# Nanobody variants against an Acinetobacter imelysin-like domain-containing protein

Target sequence: MNIKLFTALFLIIALSACNKEPEQHATAQTDRPTLTAQFEQSDEMISKYLDQLDDPNTTLDDKTRIVCQDYPKEYKSNYMPNLLKLNPENYTETKLLSDLDIALNYYKEKENIQCKDTK

Starting nanobody, numbered sequentially along the chain: QVQLVETGGGLVQAGGSLRLSCAASGRDIRLYSMAWFRQAPGTEREFVALINVIGITFYADSVKGRFVISRDNDKNMAYLQMNSLKSEDTAIYYCGASERPVTGSPNRLERYDYWGQGTQVTVSS

Modelled complex:
Amino acid sequence: MNIKLFTALFLIIALSACNKEPEQHATAQTDRPTLTAQFEQSDEMISKYLDQLDDPNTTLDDKTRIVCQDYPKEYKSNYMPNLLKLNPENYTETKLLSDLDIALNYYKEKENIQCKDTK
Amino acid sequence: QVQLVETGGGLVQAGGSLRLSCAASGRDIRLYSMAWFRQAPGTEREFVALINVIGITFYADSVKGRFVISRDNDKNMAYLQMNSLKSEDTAIYYCGASERPVTGSPNRLERYDYWGQGTQVTVSS
């Protein structure tokens, strides 16, 4: 989606004269290359959860943990916040949380999963 | 089972526009993420656009800003508006549907369980 955002080359241009590391990236500011990397890492983790949920060899215990804990946690903690920062014109928190609920409910129905949290 | 039929392909001059339609029957498309893929001769089927069940869209970089995917759930239709067409857009365009969540994997063909027969788009210079 945001692969054209490798315009992060601006940051590299600022370092054109030598191989110094960009110390500014480590402290208070999140630049677009860092946001993209964090989103891509979370996108890969979500993709892995979806593959496990679709795999008939994944145990019901593992599917239950993914649906009730791991997937919503990763989505809310990493996937959604990074996507909102990268593309605020096309996404809202409400819409993305609704998309999460649709995905979780799909697997809850398919696998007859009931989550044991304190609702 | 959902059945999908694409229409609207044809011959068009470069710079022109076409609108593809994907008519669904058998099931309500509200249950599905809808996508368009395309395949030129001698290549693999490649992702073009996705619209999920709540209307979030994703586009391949090569078509972003030129193509618009949409859905009309009441008519059981999905659409691809193609503007500013280029010779490189010449391909067979396929409508695909997935009832599984596709967030995180829009380009993966295996997530789409239902496909139309395809419609030819030919862009002449």
């Amino acid at each position: 989606m945001n692969i054209k955002l490798f315009t992060a080359l601006f940051l590299i241009i600022a370092l054109s004269a030598c191989n110094k590391e960009p110390e500014q990236h480590a402290t208070a500011q999140t630049d677009r290359p860092t946001l993209t990397a964090q989103f891509e890492q979370s996108d890969e983790m979500i993709s892995k959860y979806l593959d496990q949920l679709d795999d008939p060899n994944t145990t019901l215990d593992d599917k239950t943990r993914i649906v009730c804990q791991d997937y919503p946690k990763e989505y809310k903690s990493n996937y959604m916040p990074n996507l909102l920062k990268l593309n605020p014109e096309n996404y809202t928190e409400t819409k993305l949380l609704s998309d999460l609920d649709i995905a979780l409910n799909y697997y809850k129905e398919k696998e007859n999963i009931q989550c044991k949290d304190t609702k | 089972q959902v059945q999908l039929v694409e229409t609207g392909g044809g011959l068009v001059q470069a710079g022109g526009s076409l609108r593809l339609s994907c008519a669904a029957s058998g099931r309500d498309i509200r249950l599905y993420s809808m996508a368009w893929f395309r395949q030129a001769p001698g290549t693999e089927r490649e992702f073009v656009a996705l619209i999920n069940v709540i209307g979030i869209t994703f586009y391949a970089d090569s078509v972003k800003g030129r193509f618009v995917i949409s859905r009309d759930n009441d008519k059981n239709m999905a659409y691809l508006q193609m503007n500013s067409l280029k010779s490189e857009d010449t391909a067979i365009y396929y409508c695909g549907a997935s009832e599984r969540p596709v967030t995180g994997s829009p380009n993966r063909l295996e997530r789409y369980d239902y496909w139309g027969q395809g419609t030819q788009v030919t862009v002449s210079s």

Nothing was measured in the lab: all structures and outcomes came from computational prediction.

## p.Arg100Ser

Against the target, the p.Arg100Ser variant was predicted to perform far worse than its parent, the starting nanobody. In CDR3, Arg100 had formed a salt bridge with target Asp54 and lain against target Tyr106. Serine has neither the charge nor the reach for this, a likely explanation, although the variant could not be placed reliably.

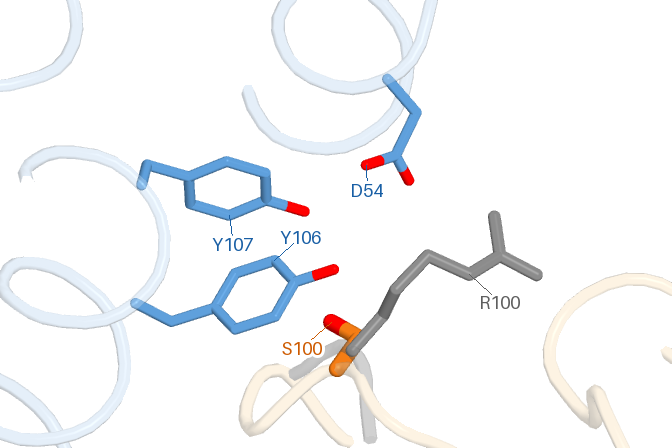
p.Arg100Ser on the parent's pose near target Asp54, Tyr106 and Tyr107, with the old side chain gray, the new one orange and target residues blue. Throughout, dashed lines are the polar contacts of just the one model drawn; the text counts only contacts that most of the models share.

## p.Ile54Leu + p.Phe58Arg + p.Thr103Ser

Bearing these mutations, the binder was predicted to bind far less strongly, with no dependable pose. In CDR2, Ile54 had rested on target Lys95, Ser98, Asp99 and Ile102, while Phe58 had no stable partner. CDR3's Thr103 had contacted target Tyr79 and hydrogen-bonded to target Asp99. Even conservative swaps can disturb a close fit, but no mutation could be singled out.

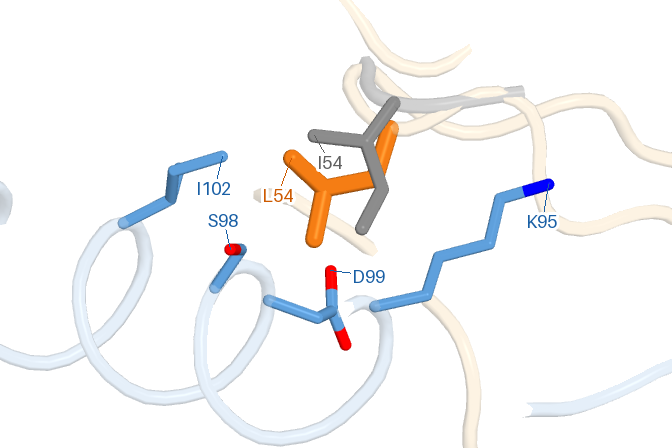
p.Ile54Leu on the parent's pose, beside target Lys95, Ser98, Asp99 and Ile102.

## p.Glu99Val + p.Gly104Tyr

This CDR3 pair was expected to weaken the complex. Binder Glu99 had only grazed target Tyr106, and Gly104 had brushed target Asp43, Ser47 and Tyr79. A tyrosine ring may have crowded the space glycine left open, but the variant's placement was too uncertain to tell.

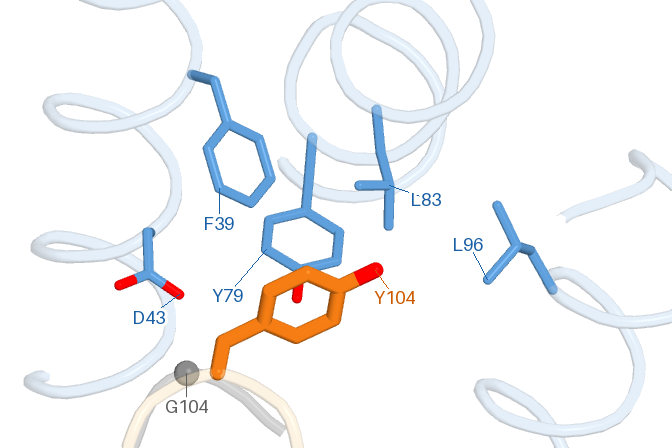
p.Gly104Tyr on the parent's pose, near target Phe39, Asp43 and Tyr79.

## p.Pro106Tyr

The call for p.Pro106Tyr was that predicted binding rose sharply, and it became the parent. In CDR3, Pro106 had made no lasting contact, and the new tyrosine only skimmed target Phe39 and Asp43. The pose shifted, however: binder Phe58 met target Leu83 and Tyr91, and Thr103 met target Ile46, while Ser105 lost its hydrogen bond to target Ser47. Removing proline's backbone constraint may have let the binder settle differently.

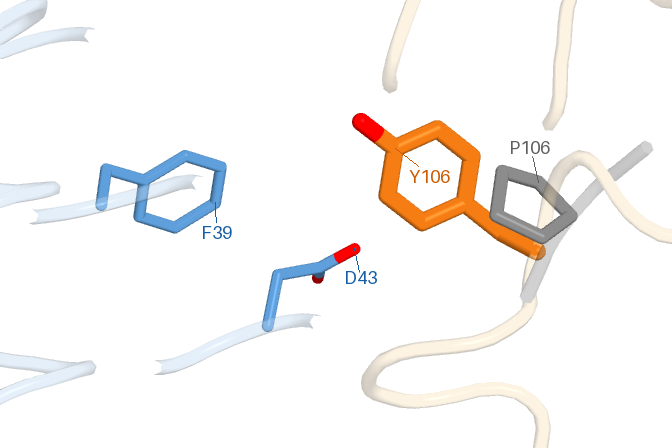
p.Pro106Tyr beside target Phe39 and Asp43.

## p.Asn52Thr + p.Val53Trp

Taken together, these CDR2 mutations were predicted to make binding far looser than the parent's. Asn52 had hydrogen-bonded to target Asp99, which threonine scarcely reached. Tryptophan kept valine's contact with target Ile102, but the binder moved, parting Ile54 from target Ser98 and Thr103 from target Ile46. The return of the bond between Ser105 and target Ser47 apparently did not compensate.

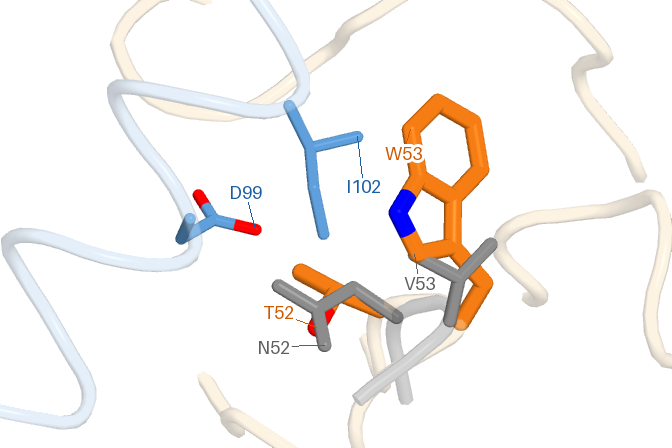
p.Asn52Thr + p.Val53Trp beside target Asp99 and Ile102.

## p.Asn52Thr

Set against the parent, p.Asn52Thr alone had inferior predicted binding. The hydrogen bond to target Asp99 again gave way to a faint contact, Thr103 left target Ile46, and Ser105 regained target Ser47. Threonine's hydroxyl sits closer to the backbone than asparagine's amide and probably fell short in this pose.

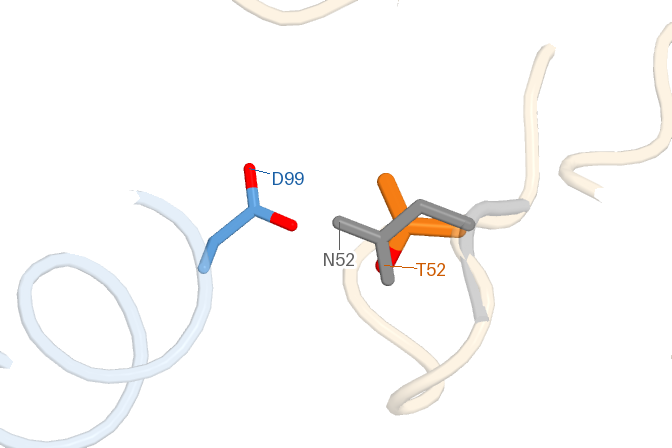
p.Asn52Thr near target Asp99, with the parent laid onto the variant's pose.

## p.Arg100Ser + p.Thr103Ile + p.Arg111Lys

This CDR3 variant was predicted to perform far worse than the parent and yielded no trustworthy pose. Both arginines had paired with target Asp54, and Arg111 had also contacted target Leu50 and hydrogen-bonded to target Tyr107. Isoleucine lacks the hydroxyl that Thr103 had offered target Asp99. Since p.Arg100Ser had already done badly alone, the cost of the other mutations was unclear.

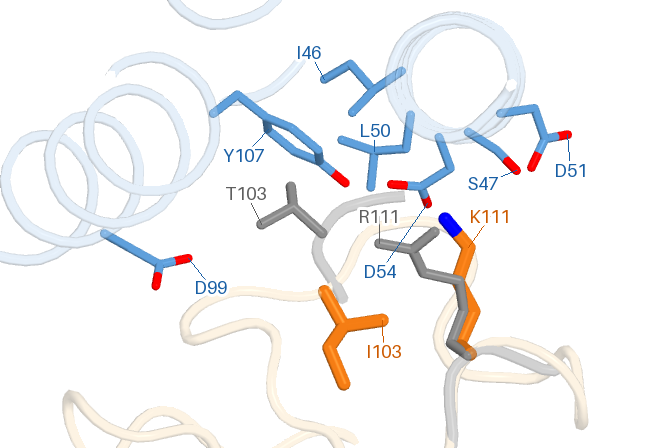
p.Thr103Ile and p.Arg111Lys on the parent's pose, near target Ile46, Asp54, Asp99 and Tyr107.

## p.Val53Trp

Bearing p.Val53Trp alone, the binder was predicted to bind much less strongly. Tryptophan still lay against target Ile102, but the pose changed. Pro101 traded target Tyr107 for Ile102, Arg111 lost its hydrogen bond to that tyrosine, and Thr103 left target Ile46, although Ser105 gained bonds to target Asp43 and Ser47. With these neighbors, the larger ring seemed to fit only by displacing CDR3.

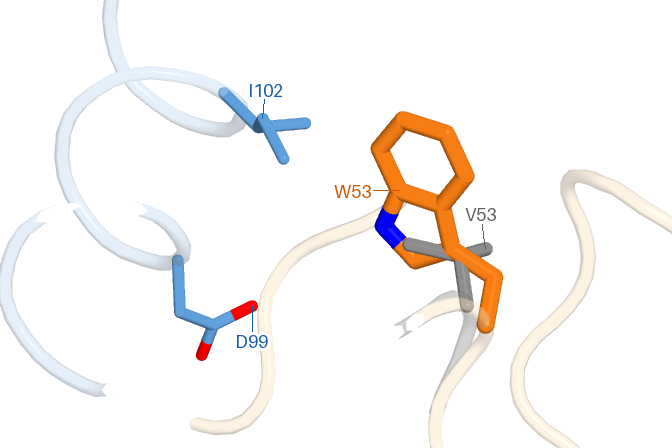
p.Val53Trp beside target Asp99 and Ile102.

## p.Pro101Trp + p.Gly104His + p.Arg111Met

These CDR3 mutations were expected to weaken the complex greatly, and no clear binding geometry emerged. Pro101 had nestled against target Ala103, Tyr106 and Tyr107, while Gly104 had lain lightly against the target around Asp43. Large rings may have crowded both spots, and methionine could not reproduce Arg111's salt bridge to target Asp54.

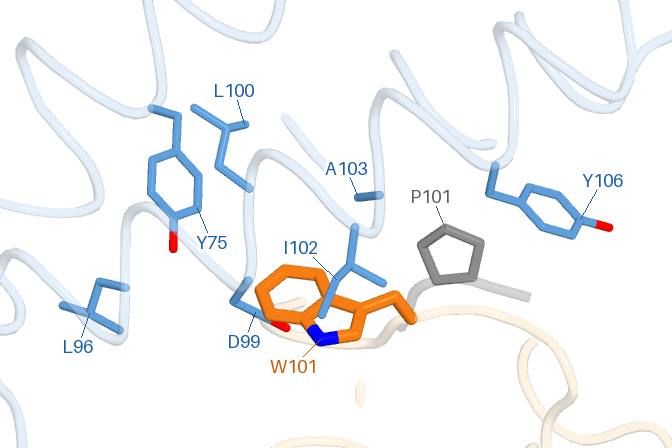
p.Pro101Trp on the parent's pose, near target Ile102, Ala103 and Tyr106.

## p.Glu99Gln + p.Pro101Trp

For this pair, predicted binding was far down, again without a reliable pose. Glutamine removed a charge from binder position 99, which had only a marginal contact with target Tyr106. Replacing the compact, well-seated Pro101 with tryptophan was the likelier problem, but that mutation was never tested alone.

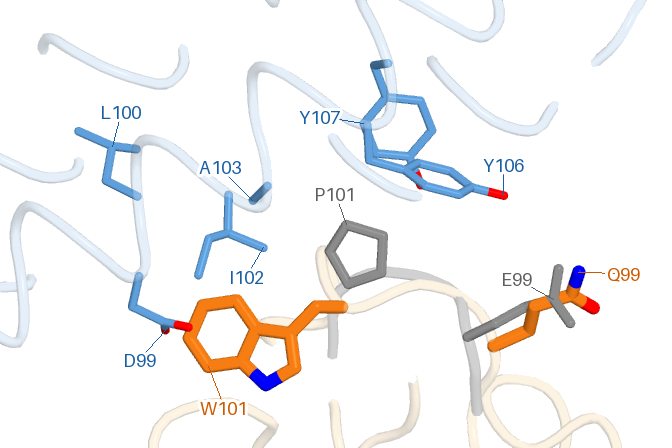
p.Glu99Gln + p.Pro101Trp on the parent's pose, near target Ala103, Tyr106 and Tyr107.

## p.Asn52Thr + p.Glu99Asp

Taken together, these mutations were predicted to tighten binding, and both were carried forward. Thr52 again gave up the hydrogen bond to target Asp99, and the binder's own Asp99 remained at the fringe of target Tyr106. The pose shifted, bringing Phe58 onto target Leu96 and framework Asp61 into a salt bridge with target Arg32, though Lys64 also neared that like charge. Val53, Ile54 and Arg100 each lost some packing.

Because p.Asn52Thr alone had hurt this same parent, p.Glu99Asp made the difference, at least alongside threonine. Its direct contacts did not explain why.

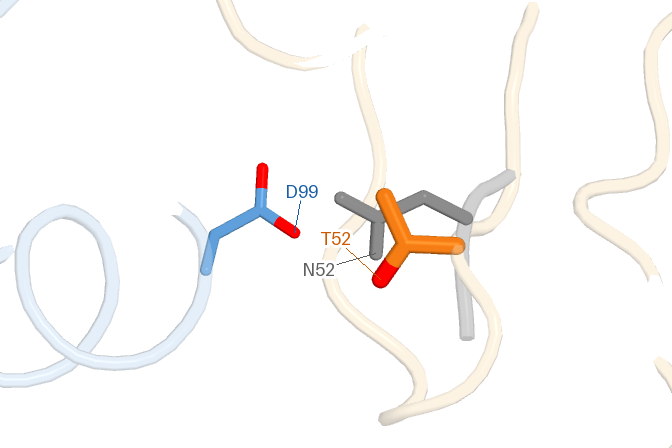
p.Asn52Thr beside target Asp99.

## p.Ile56Tyr + p.Arg100Tyr + p.Arg111Thr

Set against the new parent, this variant had markedly inferior predicted binding and an unresolved pose. CDR2's Ile56 had rested on target Lys95 and Asp99. Arg100 had paired with target Asp54, and Arg111 with both Asp51 and Asp54. Removing both positive charges from this acidic patch plausibly mattered, though the bulkier residue at 56 may have contributed.

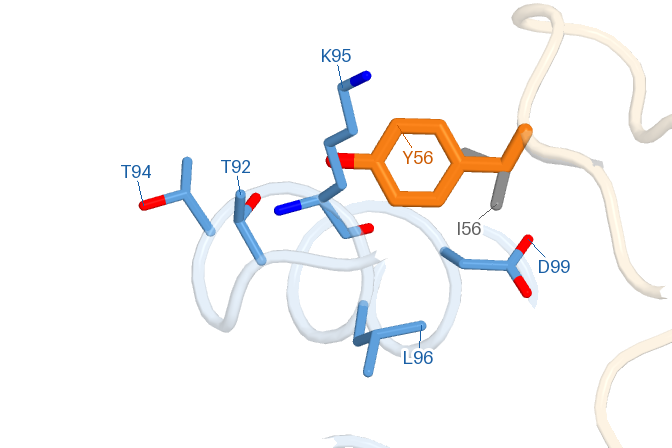
p.Ile56Tyr on the parent's pose, near target Lys95, Leu96 and Asp99.

## p.Thr57Trp + p.Arg108Asn + p.Arg111Tyr

Against the target, this variant was predicted to perform far worse and could not be positioned with any certainty. CDR2's Thr57 had bonded to target Tyr91 through its backbone, which tryptophan could in principle also do. The neutral CDR3 replacements, however, could not form Arg108's salt bridge to target Asp43 or Arg111's to Asp51 and Asp54, making lost charge the likelier cause.

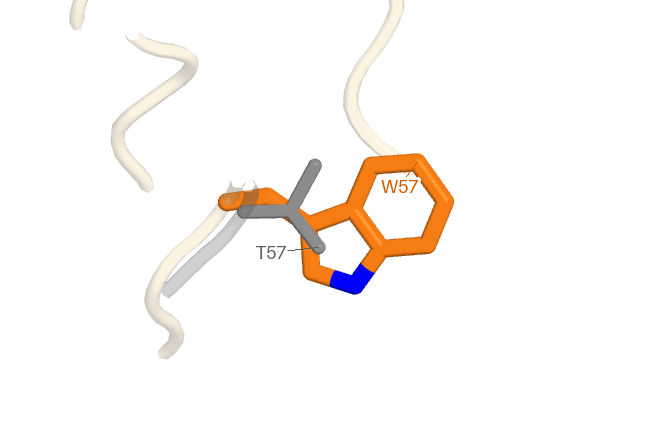
p.Thr57Trp on the parent's pose, with no target residue close enough to draw.

## p.Thr103Glu

Bearing p.Thr103Glu, the binder was predicted to bind far less strongly. Thr103 had hydrogen-bonded to target Asp99, lain against target Tyr75 and made a backbone bond to target Tyr71. Glutamate lost these interactions and pressed a negative charge against that aspartate, so repulsion was a likely cause. Some contacts formed elsewhere, but the bridge from Asp61 to target Arg32 disappeared.

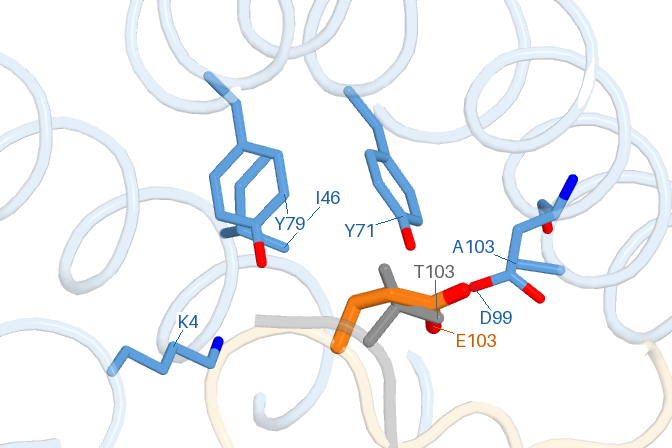
p.Thr103Glu near target Tyr71, Tyr79 and Asp99, with the parent laid onto the variant's pose.

## p.Glu110Gly

The p.Glu110Gly mutation was expected to leave the complex about as strong as before, and it was not kept. Neither residue at this CDR3 position engaged the target consistently, which suggested that the side chain contributed little.

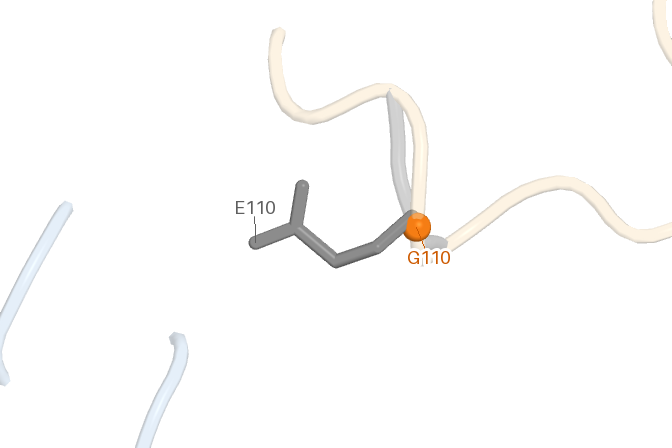
p.Glu110Gly with the parent laid onto the variant's pose and no target residue close enough to draw.

## p.Gly55Asp + p.Gly104Pro + p.Asn107Val

The call here was that predicted binding went down. In CDR2, Asp55 only grazed target Lys95, where glycine had made no regular contact. In CDR3, Pro104 settled against target Phe39 and Asp43, while Val107 lost asparagine's faint contact with Asp43. Ile54 and Ile56 gained contacts, but Phe58 left target Leu96, Asp61 left target Arg32, and Thr103 lost its bond to target Tyr71. These losses may have outweighed the gains, with no single mutation clearly responsible.

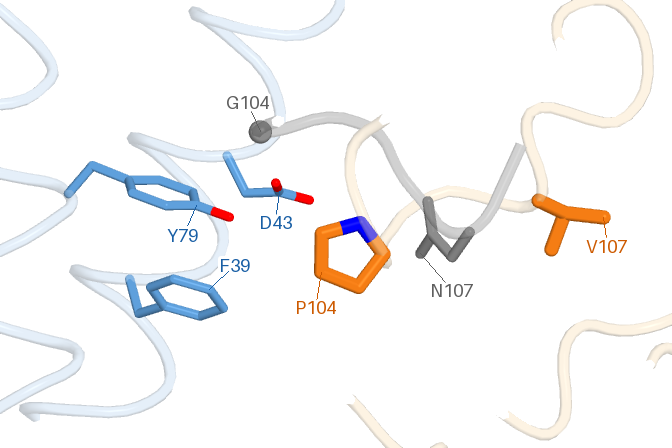
p.Gly104Pro and p.Asn107Val near target Phe39, Asp43 and Tyr79, with the parent laid onto the variant's pose.

## p.Val53Trp + p.Ile54Thr + p.Gly104Pro

Taken together, these mutations were predicted to bind the target more tightly, and the variant became the parent. Val53 had by now only skimmed target Ile102, whereas tryptophan covered target Asp99, Ile102 and Ala103. Thr54 exchanged isoleucine's packing on target Ser98 and Ile102 for hydrogen bonds to target Asp99 and the backbone of Lys95. Pro104 rested on target Asp43. In the shifted pose, Thr52 also bonded to target Asp99, Ile56 moved onto target Leu96, and Phe58 left target Tyr91.

Trp53 and Pro104 had both appeared in poorer variants. The smaller, polar Thr54 may have made room for the tryptophan, but the credit belonged to the combination.

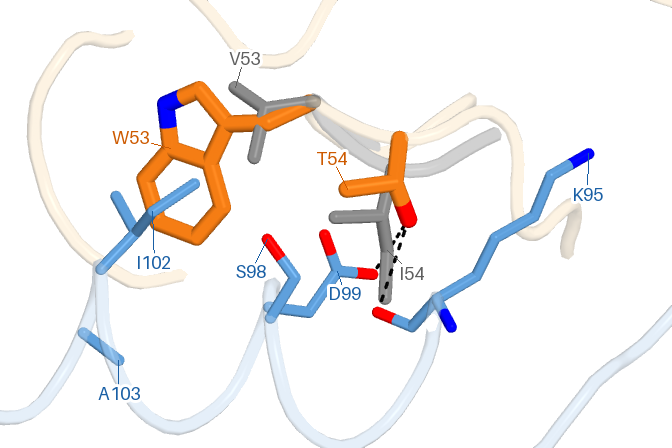
p.Val53Trp and p.Ile54Thr near target Lys95, Asp99, Ile102 and Ala103, with the parent laid onto the variant's pose.

## p.Tyr106Lys

Set against the parent, p.Tyr106Lys had essentially indistinguishable predicted binding and was not adopted. In this pose, binder Tyr106 lay along target Ser47, Leu50 and Asp51 and hydrogen-bonded to target Asp54. Lysine kept the contacts with Ser47 and Leu50 and formed a salt bridge with Asp51, apparently an even trade.

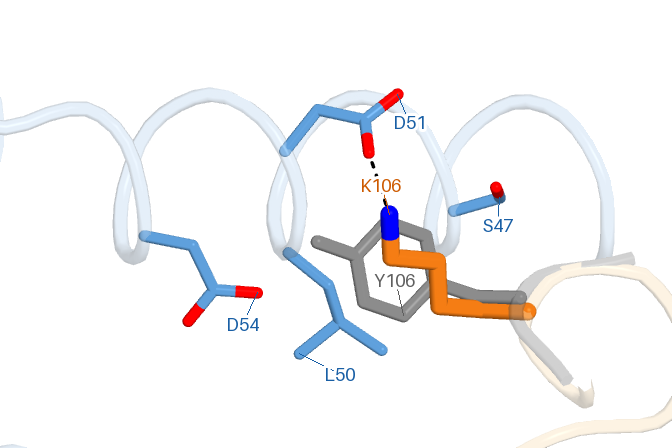
p.Tyr106Lys beside target Ser47, Leu50, Asp51 and Asp54.

## The resulting design and the target's preferences

The best design carried p.Asn52Thr + p.Val53Trp + p.Ile54Thr + p.Glu99Asp + p.Gly104Pro + p.Pro106Tyr. It had a well-defined modelled interface and far better predicted binding than the starting nanobody.

Its sequence: QVQLVETGGGLVQAGGSLRLSCAASGRDIRLYSMAWFRQAPGTEREFVALITWTGITFYADSVKGRFVISRDNDKNMAYLQMNSLKSEDTAIYYCGASDRPVTPSYNRLERYDYWGQGTQVTVSS

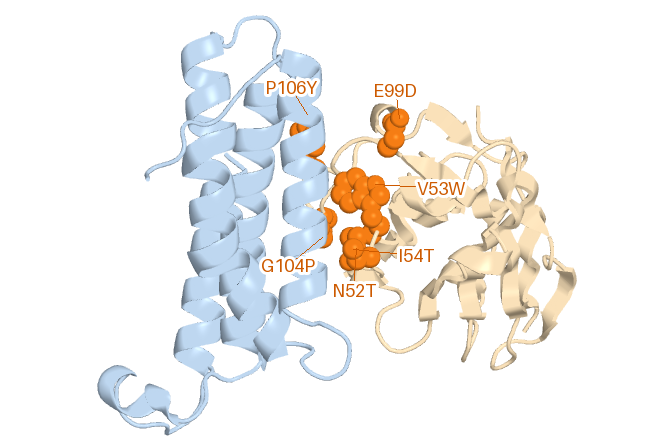
The whole final complex, with the target pale blue, the binder pale orange and side chains differing from the start shown as orange spheres.

The predictions favored a binder that met this largely helical, acidic surface with positive charges and hydrogen-bond donors. In CDR3, Arg108 paired with target Asp51 and Arg111 with target Asp54, while Thr103 and Ser105 bonded to target Asp43. Arg100 and the compact Pro101 lay against target Tyr106. Position 106 suited a long side chain with a polar tip, either tyrosine or lysine.

In CDR2, the predictions favored small hydroxyl residues at 52 and 54 facing target Asp99, with Trp53 over target Ile102. This worked as a set, supported by aspartate at binder position 99 and proline at 104, since Thr52 and Trp53 had each hurt alone. Hydrophobic Ile56 and Phe58 covered target Tyr91, Leu96, Phe39 and Leu83.

The clearest things to avoid were serine at binder position 100 and a negative charge at 103. Replacing Arg108 or Arg111, or placing large rings at 101 or 104, was also disfavored, although that evidence came only from combined mutations.